# Designing a minibinder for an HTH arsR-type protein

The target is an HTH arsR-type domain-containing protein from Micrococcaceae.

Target sequence: MSTSILMNRTRSQILRFLIRSGPSTPGVLASGLQASRATVRRHLLVLESAGYIQALADERYSAHASLVECHLIDLAAQYSVQIPPTTALPLVQD

Starting binder sequence: NEEEEEELEELAEMLLELAEEALEALLSSKGGSGQEVFDEVMKRFMKLMLKLLKKSSGSSDKVIEKVLEALEKFMEIYETFMDLFQ

Co-folded model of the target and the binder:
Amino acid sequence: MSTSILMNRTRSQILRFLIRSGPSTPGVLASGLQASRATVRRHLLVLESAGYIQALADERYSAHASLVECHLIDLAAQYSVQIPPTTALPLVQD
Amino acid sequence: NEEEEEELEELAEMLLELAEEALEALLSSKGGSGQEVFDEVMKRFMKLMLKLLKKSSGSSDKVIEKVLEALEKFMEIYETFMDLFQ
Repeated sequence: MSTSILMNRTRSQILRFLIRSGPSTPGVLASGLQASRATVRRHLLVLESAGYIQALADERYSAHASLVECHLIDLAAQYSVQIPPTTALPLVQD
Repeated sequence: NEEEEEELEELAEMLLELAEEALEALLSSKGGSGQEVFDEVMKRFMKLMLKLLKKSSGSSDKVIEKVLEALEKFMEIYETFMDLFQ
């Protein structure tokens, strides 16, 4: 696995914010994470397309914590048996 | 219950300690053994994370948040490792 959607600092921080604070808008997320709205929106698109978050009718996003947990289990199970080749885990910072 | 939550929080703290152990091992490593040390610590980290998540009730948002925090710290250490060895 070259890149996991969950192994990105900004996406992880967005998920943690949503789990901790509840559904939030891109503006609230940008302010809370001290990141640009463009960066937040880009990562929200990735998280939503993967199913980790859901857009609500009022432009807030809510995290699917149980689905996040399931995918973390899959990630942990994969890496606990087999480490990817020396091709590094890509850590993407925005 | 509070006892299970406290145990899970202790496991999450152990994840953070493993991440710090990885950094110490990499910094004390000389030459090419650093990658092997990192791979072993990564395996130990992921096994502990799996154990913690399987003990979760699946409704423990606090545990999920702490696991994500530990993973973030591990990714920071991995990035530091790549900078030192590239």

Every structure and every effect on binding described here is a computed prediction, not a measurement.

## Trial 1

Problem: In the binder's third helix, Leu68 rests on target Arg16, Val68 and Leu72, Glu69 forms a salt bridge with that arginine, and Leu71 grazes the target. True or false: L68P, E69D and L71Q together would cost predicted binding.

Solution: True, and heavily. The variant cannot be placed reliably on the target. Proline probably disrupts the helix, though the swaps' effects cannot be separated. The starting sequence remains the working design.

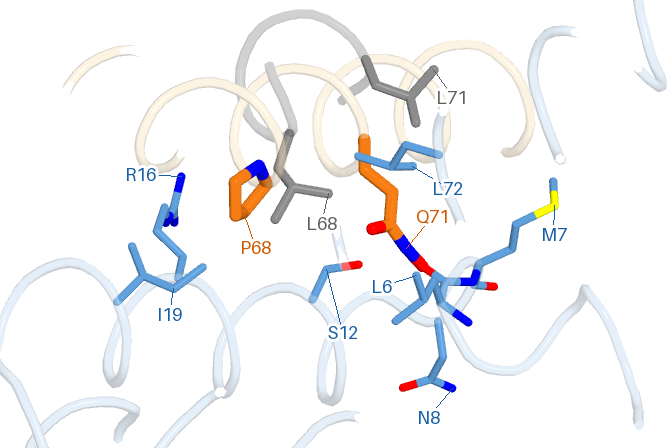
L68P and L71Q, with old side chains gray and new ones orange, beside target Leu6, Met7, Asn8, Ser12, Arg16, Ile19 and Leu72 in blue. Here and below, any dashes link polar atoms that lie close in one sampled model; the text goes by what most predictions agree on, which may be fewer bonds.

## Trial 2

Problem: Leu53, in the binder's second helix, sits against target Leu72 and Ile73. State whether L53W is favourable or unfavourable.

Solution: Strongly unfavourable in the prediction, so leucine stays. No dependable binding arrangement emerges, perhaps because tryptophan is too bulky for this spot on the target helix.

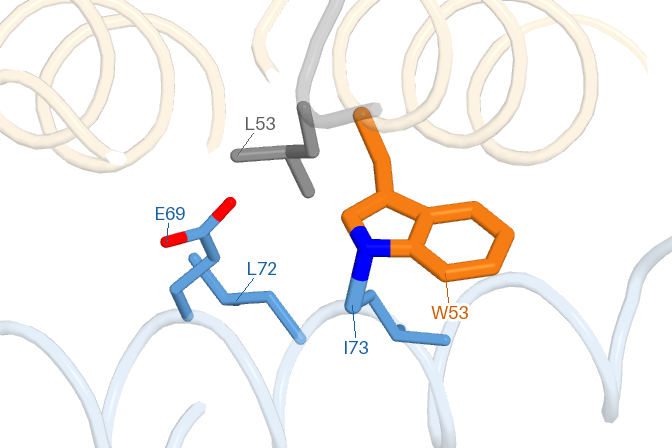
L53W beside target Glu69, Leu72 and Ile73.

## Trial 3

Problem: One turn earlier, binder Met49 covers target Ala76. After M49A, how well does the binder bind?

Solution: Probably less well, the model suggests, and the swap is dropped. The binder's placement becomes uncertain. Alanine may be too short to fill the space opposite another alanine.

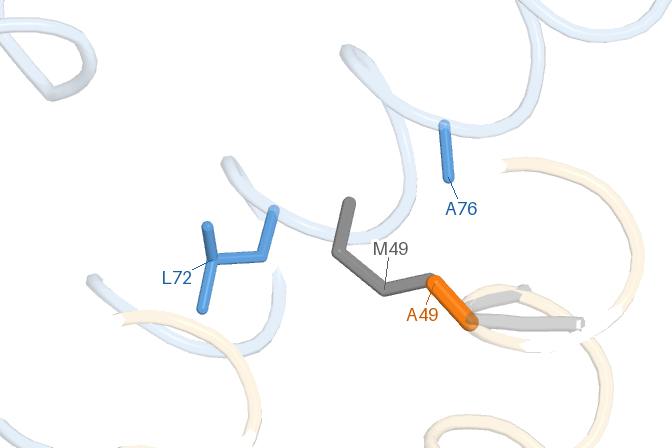
M49A, laid onto the earlier design's pose, with target Leu72 and Ala76.

## Trial 4

Problem: Binder Leu71 only brushes target Leu6, Met7, Leu72 and Leu75. True or false: L71F would weaken predicted binding.

Solution: False; predicted binding improves, and L71F enters the working design. Phe71 packs against all four residues, suggesting that its ring fills a hydrophobic hollow that leucine leaves partly empty. Binder Met46, Leu68 and Met75 also gain contact with target Met7, Leu15 and Arg9, respectively.

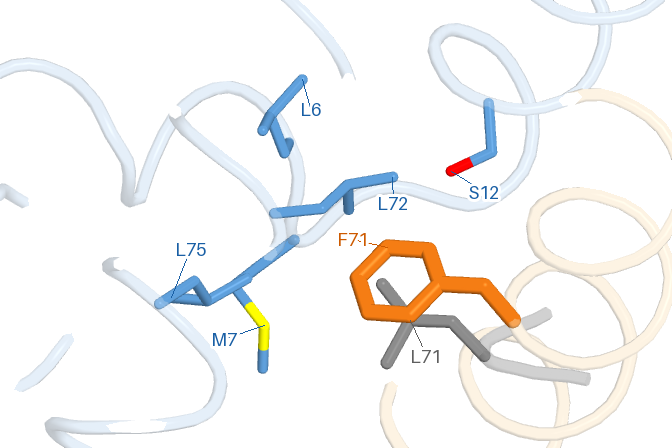
L71F among target Leu6, Met7, Ser12, Leu72 and Leu75.

## Trial 5

Problem: Ile64, early in the binder's third helix, touches target Ala65 and Glu69. Is I64L favourable or unfavourable?

Solution: Favourable, as modelled, and it is kept. Leu64 retains both partners and reaches target Ile19, although binder Met46 loses target Met7. Moving the branch point outward probably improves the fit, and leucine generally suits helices better.

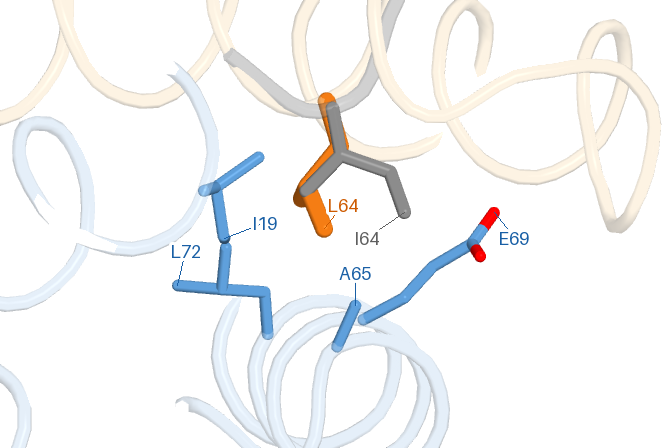
I64L with target Ile19, Ala65, Glu69 and Leu72.

## Trial 6

Problem: Binder Glu72 lies against target Gln13 and forms a salt bridge with target Arg16. After E72D, how well does the binder bind?

Solution: Less well, by prediction, so glutamate stays. Asp72 bridges to target Arg9 instead and hydrogen-bonds to Gln13. Binder Phe71 trades target Leu72 for Ser12, binder Leu68 loses target Leu15, and binder Glu79 loses its hydrogen bond to the Arg9 backbone. The shorter acid's new bonds apparently fail to repay these losses.

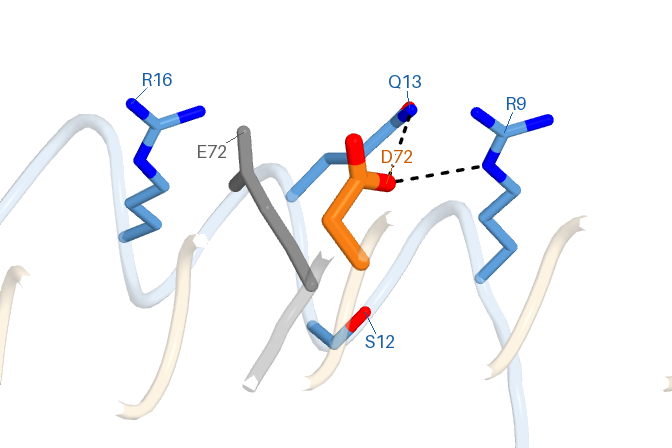
E72D near target Arg9, Ser12, Gln13 and Arg16.

## Trial 7

Problem: Binder Met42 contacts target Tyr79 and Ile83, binder Leu53 contacts target Leu72 and Ile73, and the binder's loop residue Ser57 skims target Glu69. True or false: M42W, L53R and S57H together would cost predicted binding.

Solution: True, by a wide margin, and none is kept. The binder shifts: Trp42 meets target Ser80, Ile83 and Pro85, Arg53 retains only Ile73, and His57 finds no lasting partner. Despite new contacts elsewhere, binder Met46 leaves target Ala76 and Tyr79. Putting a charge on a hydrophobic patch is one plausible cause, but no swap is isolated.

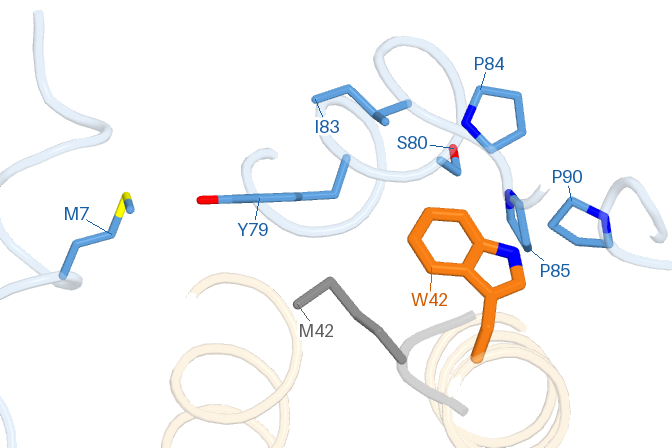
M42W with target Met7, Tyr79, Ser80, Ile83, Pro84, Pro85 and Pro90.

## Trial 8

Problem: Lys43, in the binder's second helix, leans on target Ser80. State whether K43R is favourable or unfavourable.

Solution: Neither; it looks neutral in the model, and the working design stands. Arg43 touches the same serine, so either long, positive side chain seems adequate.

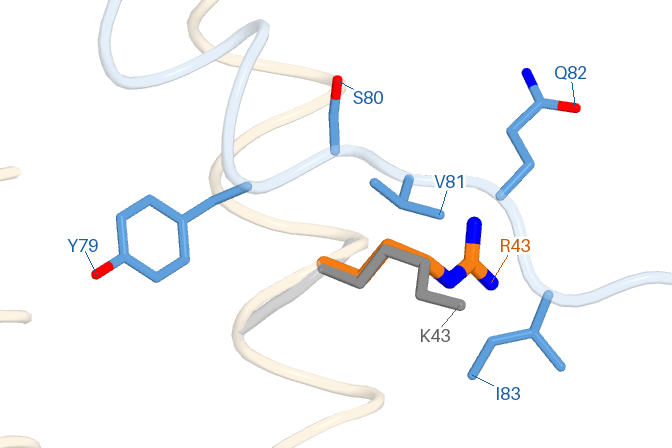
K43R beside target Tyr79, Ser80, Val81, Gln82 and Ile83.

## Trial 9

Problem: Glu76, in the binder's third helix, pairs its charge with target Arg9. After E76D, how well does the binder bind?

Solution: About as well as before, by prediction, and the swap is set aside. Asp76 preserves both packing and salt bridge, perhaps because the flexible arginine accommodates a shorter partner.

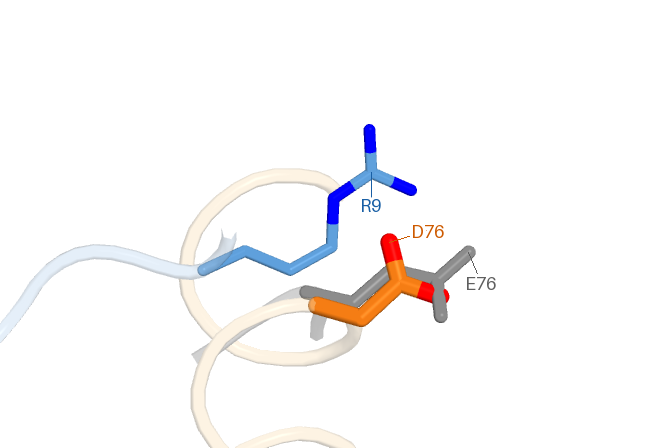
E76D with target Arg9.

## Trial 10

Problem: Binder Met49 still lies over target Ala76. True or false: M49V would reduce predicted binding.

Solution: True, so methionine stays. Val49 also touches Ala76, so the contacts do not explain the loss. Valine's shorter reach and poorer suitability for helices may contribute.

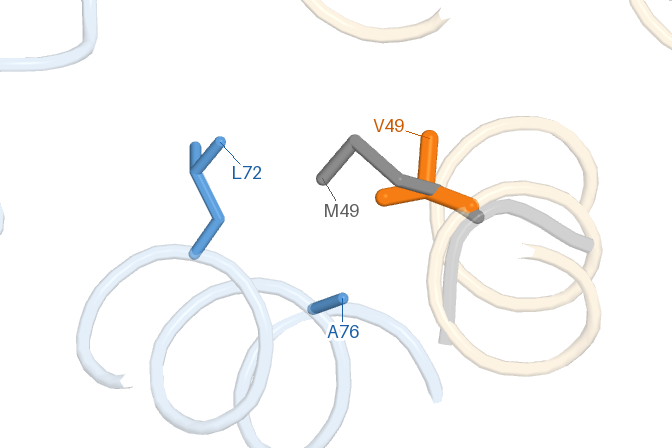
M49V opposite target Leu72 and Ala76.

## Trial 11

Problem: Binder Asp39 and Lys43 touch target Ile83 and Ser80, respectively. Binder Glu65 lies against target Arg16 and Arg20, forming a salt bridge with the former. Are D39Y, K43R and E65L together favourable or unfavourable?

Solution: Favourable in the prediction, and all three join the working design. Tyr39 and Arg43 keep the same partners. Leu65 gives up the salt bridge but packs against both arginines and target Ile19, while binder Leu64 loses Ile19 and binder Leu68 loses target Leu15. Leucine may suit the nonpolar surface formed by isoleucine and the arginine stems. K43R alone looks neutral, but the shares of the other swaps are unknown.

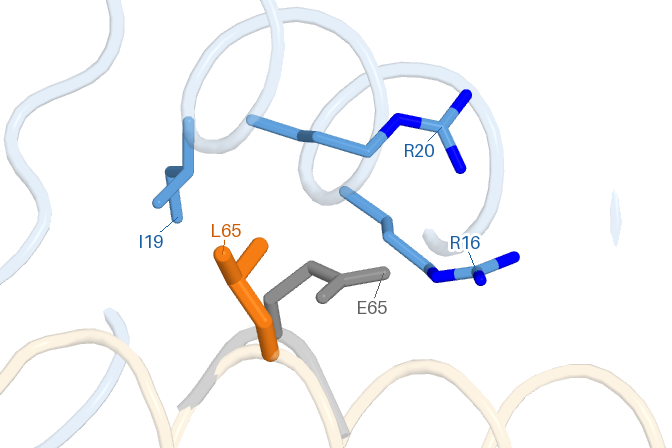
E65L with target Arg16, Ile19 and Arg20.

## Trial 12

Problem: Met46, midway along the binder's second helix, contacts target Leu75, Ala76, Tyr79 and Ser80. After M46F, how well does the binder bind?

Solution: Computed binding is about the same, leaving the working design unchanged. Phe46 adds target Met7, while binder Met49 and Phe71 pick up target Leu72 and Ser12, respectively. Extra contacts evidently need not bring a gain.

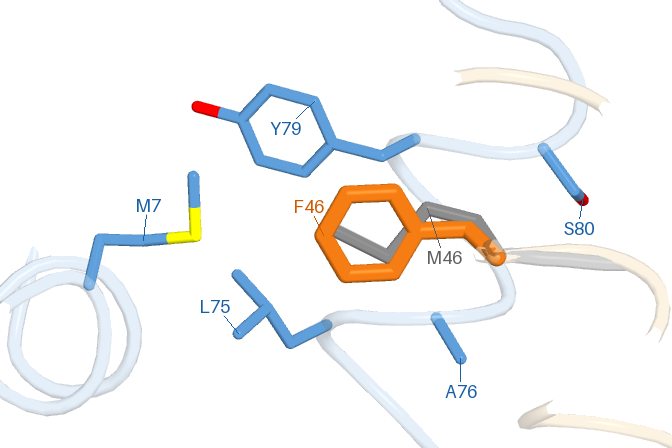
M46F among target Met7, Leu75, Ala76, Tyr79 and Ser80.

## Trial 13

Problem: One turn along, binder Leu50 covers target Ile73, Ala76 and Ala77. True or false: L50Y would cost predicted binding.

Solution: False; predicted binding holds roughly level, and the swap is not adopted. Tyr50 keeps those partners, while binder Lys54 gains target Ile73 and binder Met46 loses target Leu75. The small alanines probably leave room for a ring without rewarding it.

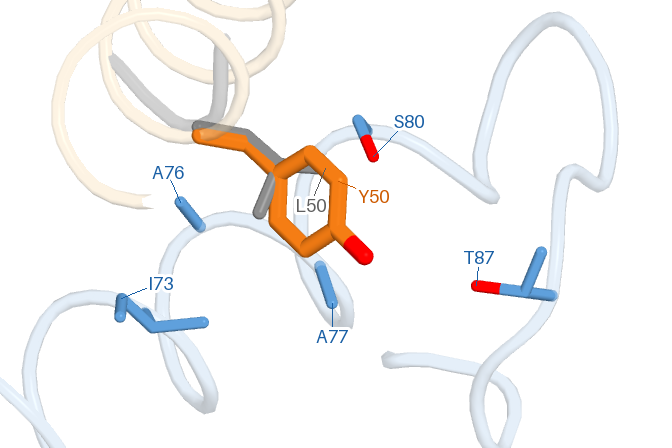
L50Y beside target Ile73, Ala76, Ala77, Ser80 and Thr87.

## Trial 14

Problem: Binder Met42 touches target Tyr79 and Ile83, binder Met46 touches target Leu75, Ala76, Tyr79 and Ser80, and binder Glu69 bridges to target Arg16. State whether combining M42R, M46F and E69K is favourable or unfavourable.

Solution: Favourable, as computed, and all three are carried forward. Arg42 keeps only Tyr79, Phe46 exchanges Ser80 for target Met7, and Lys69 touches Arg16 without a salt bridge. Binder Glu36, Met49 and Phe71 gain target Thr87, Leu72 and Ser12, respectively. Since M46F alone looks neutral, the gain presumably needs at least one of the charge changes, though the contacts do not show why.

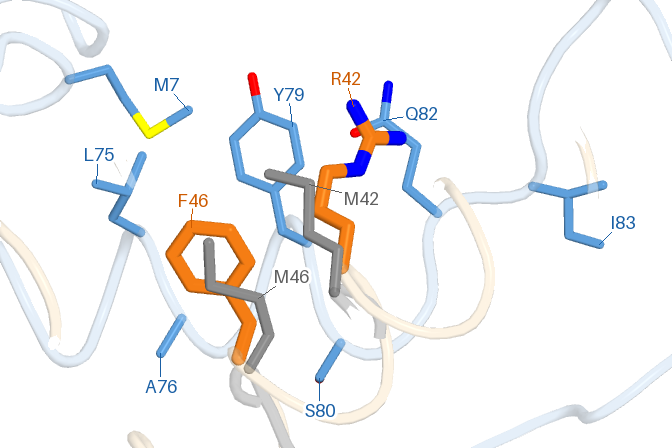
M46F and M42R with target Met7, Leu75, Ala76, Tyr79, Ser80, Gln82 and Ile83.

## Trial 15

Problem: Gln35, near the start of the binder's second helix, has no consistent target partner. After Q35I, how well does the binder bind?

Solution: It is expected to bind less well, so glutamine stays. Ile35 also lacks a partner, so contacts offer no explanation. A branched hydrophobic residue may suit this end of the helix poorly.

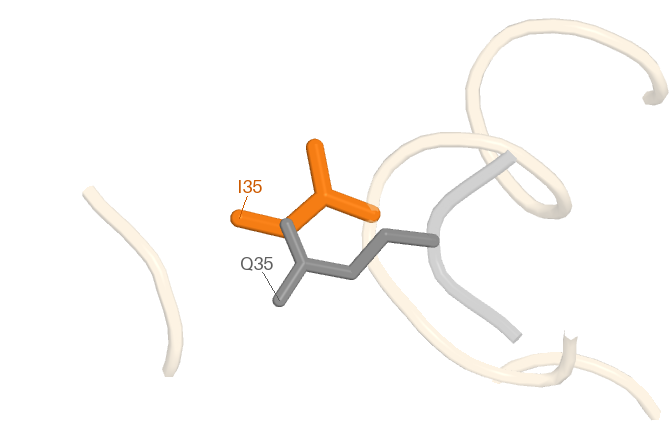
Q35I, with no target residue near enough to draw.

## Trial 16

Problem: Met75, in the binder's third helix, lies along target Met7, Asn8 and Arg9. True or false: M75L would weaken predicted binding.

Solution: True, and the predicted loss is large, so methionine stays. Leu75 touches the same residues, while binder Glu36 loses target Thr87. That hardly explains so large a drop; unbranched methionine may follow this stretch of the target more closely.

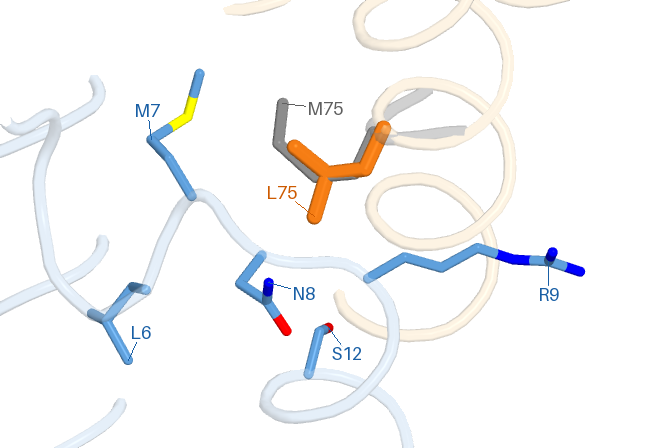
M75L beside target Leu6, Met7, Asn8, Arg9 and Ser12.

## Trial 17

Problem: Binder Met49 now spans target Leu72 and Ala76. Is M49Q favourable or unfavourable?

Solution: Very unfavourable in the model, and it is discarded. Gln49 stays on Ala76 and hydrogen-bonds to its backbone, but loses Leu72. Binder Glu72 gains a hydrogen bond to target Gln13, and binder Glu36 loses target Thr87. The new bonds probably cannot offset burying a polar amide in place of hydrophobic packing.

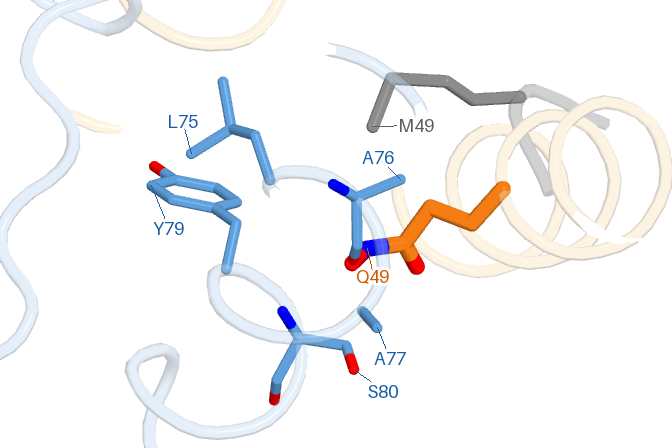
M49Q, with the old binder laid onto the new pose, beside target Leu75, Ala76, Ala77, Tyr79 and Ser80.

## Trial 18

Problem: Lys47, in the binder's second helix, rests against target Ser80. After K47R, how well does the binder bind?

Solution: Much as before, by prediction, and lysine stays. Arg47 only grazes Ser80, and binder Glu36 again loses target Thr87, suggesting that neither contact matters much.

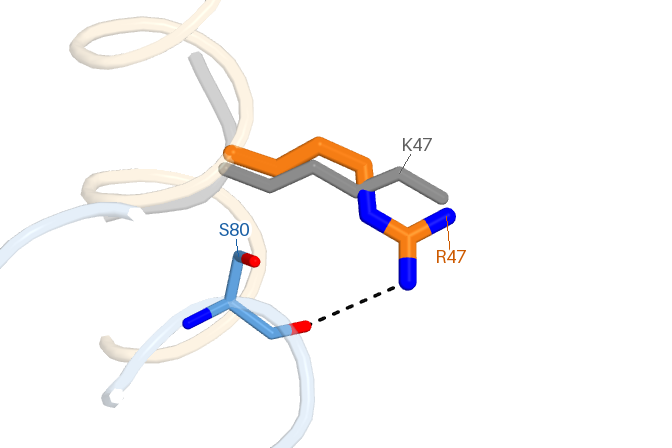
K47R with target Ser80.

## What this target wants from a binder

The best design is the working design from trial 14, carrying D39Y, M42R, K43R, M46F, I64L, E65L, E69K and L71F. It is predicted to bind far better than the start, with a confidently modelled interface.

Final binder sequence: NEEEEEELEELAEMLLELAEEALEALLSSKGGSGQEVFYEVRRRFFKLMLKLLKKSSGSSDKVLLKVLKAFEKFMEIYETFMDLFQ

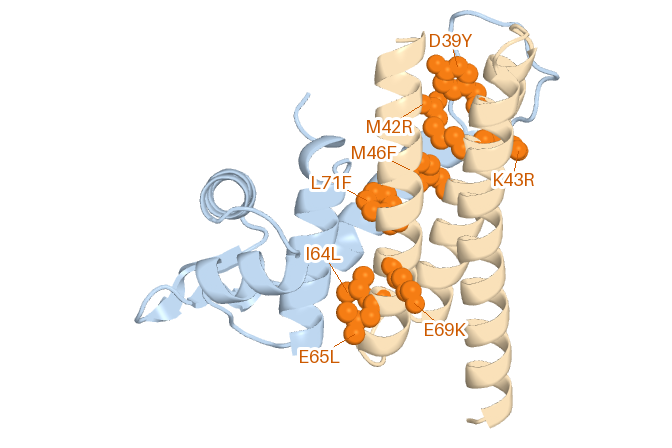
The final complex, with the target pale blue, the binder pale orange and side chains that differ from the start as orange spheres.

The predictions favour a hydrophobic face built from the binder's second and third helices. The clearest individual gains are Phe71, against target Leu6, Met7, Leu72 and Leu75, and Leu64, beside target Ala65 and Glu69. They also favour long, nonpolar methionine at binder position 49, over target Leu72 and Ala76, and at 75, along target Met7 to Arg9. Binder Leu53 and Leu68 both meet target Leu72, while position 46 accepts methionine or phenylalanine and position 50 leucine or tyrosine.

Around this core, the predictions favour binder Glu72 pairing with target Arg16, and accept either acid at 76 and either lysine or arginine at 43 and 47. Not every salt bridge needs keeping: binder Leu65 and Lys69 each replace one, although they, like Tyr39 and Arg42, are supported only in combinations.

The models argue against tryptophan at binder position 53, shorter or polar residues at 49, aspartate at 72, leucine at 75 and isoleucine at 35. Proline at 68 and arginine at 53 are also suspect, on the weaker evidence of grouped swaps.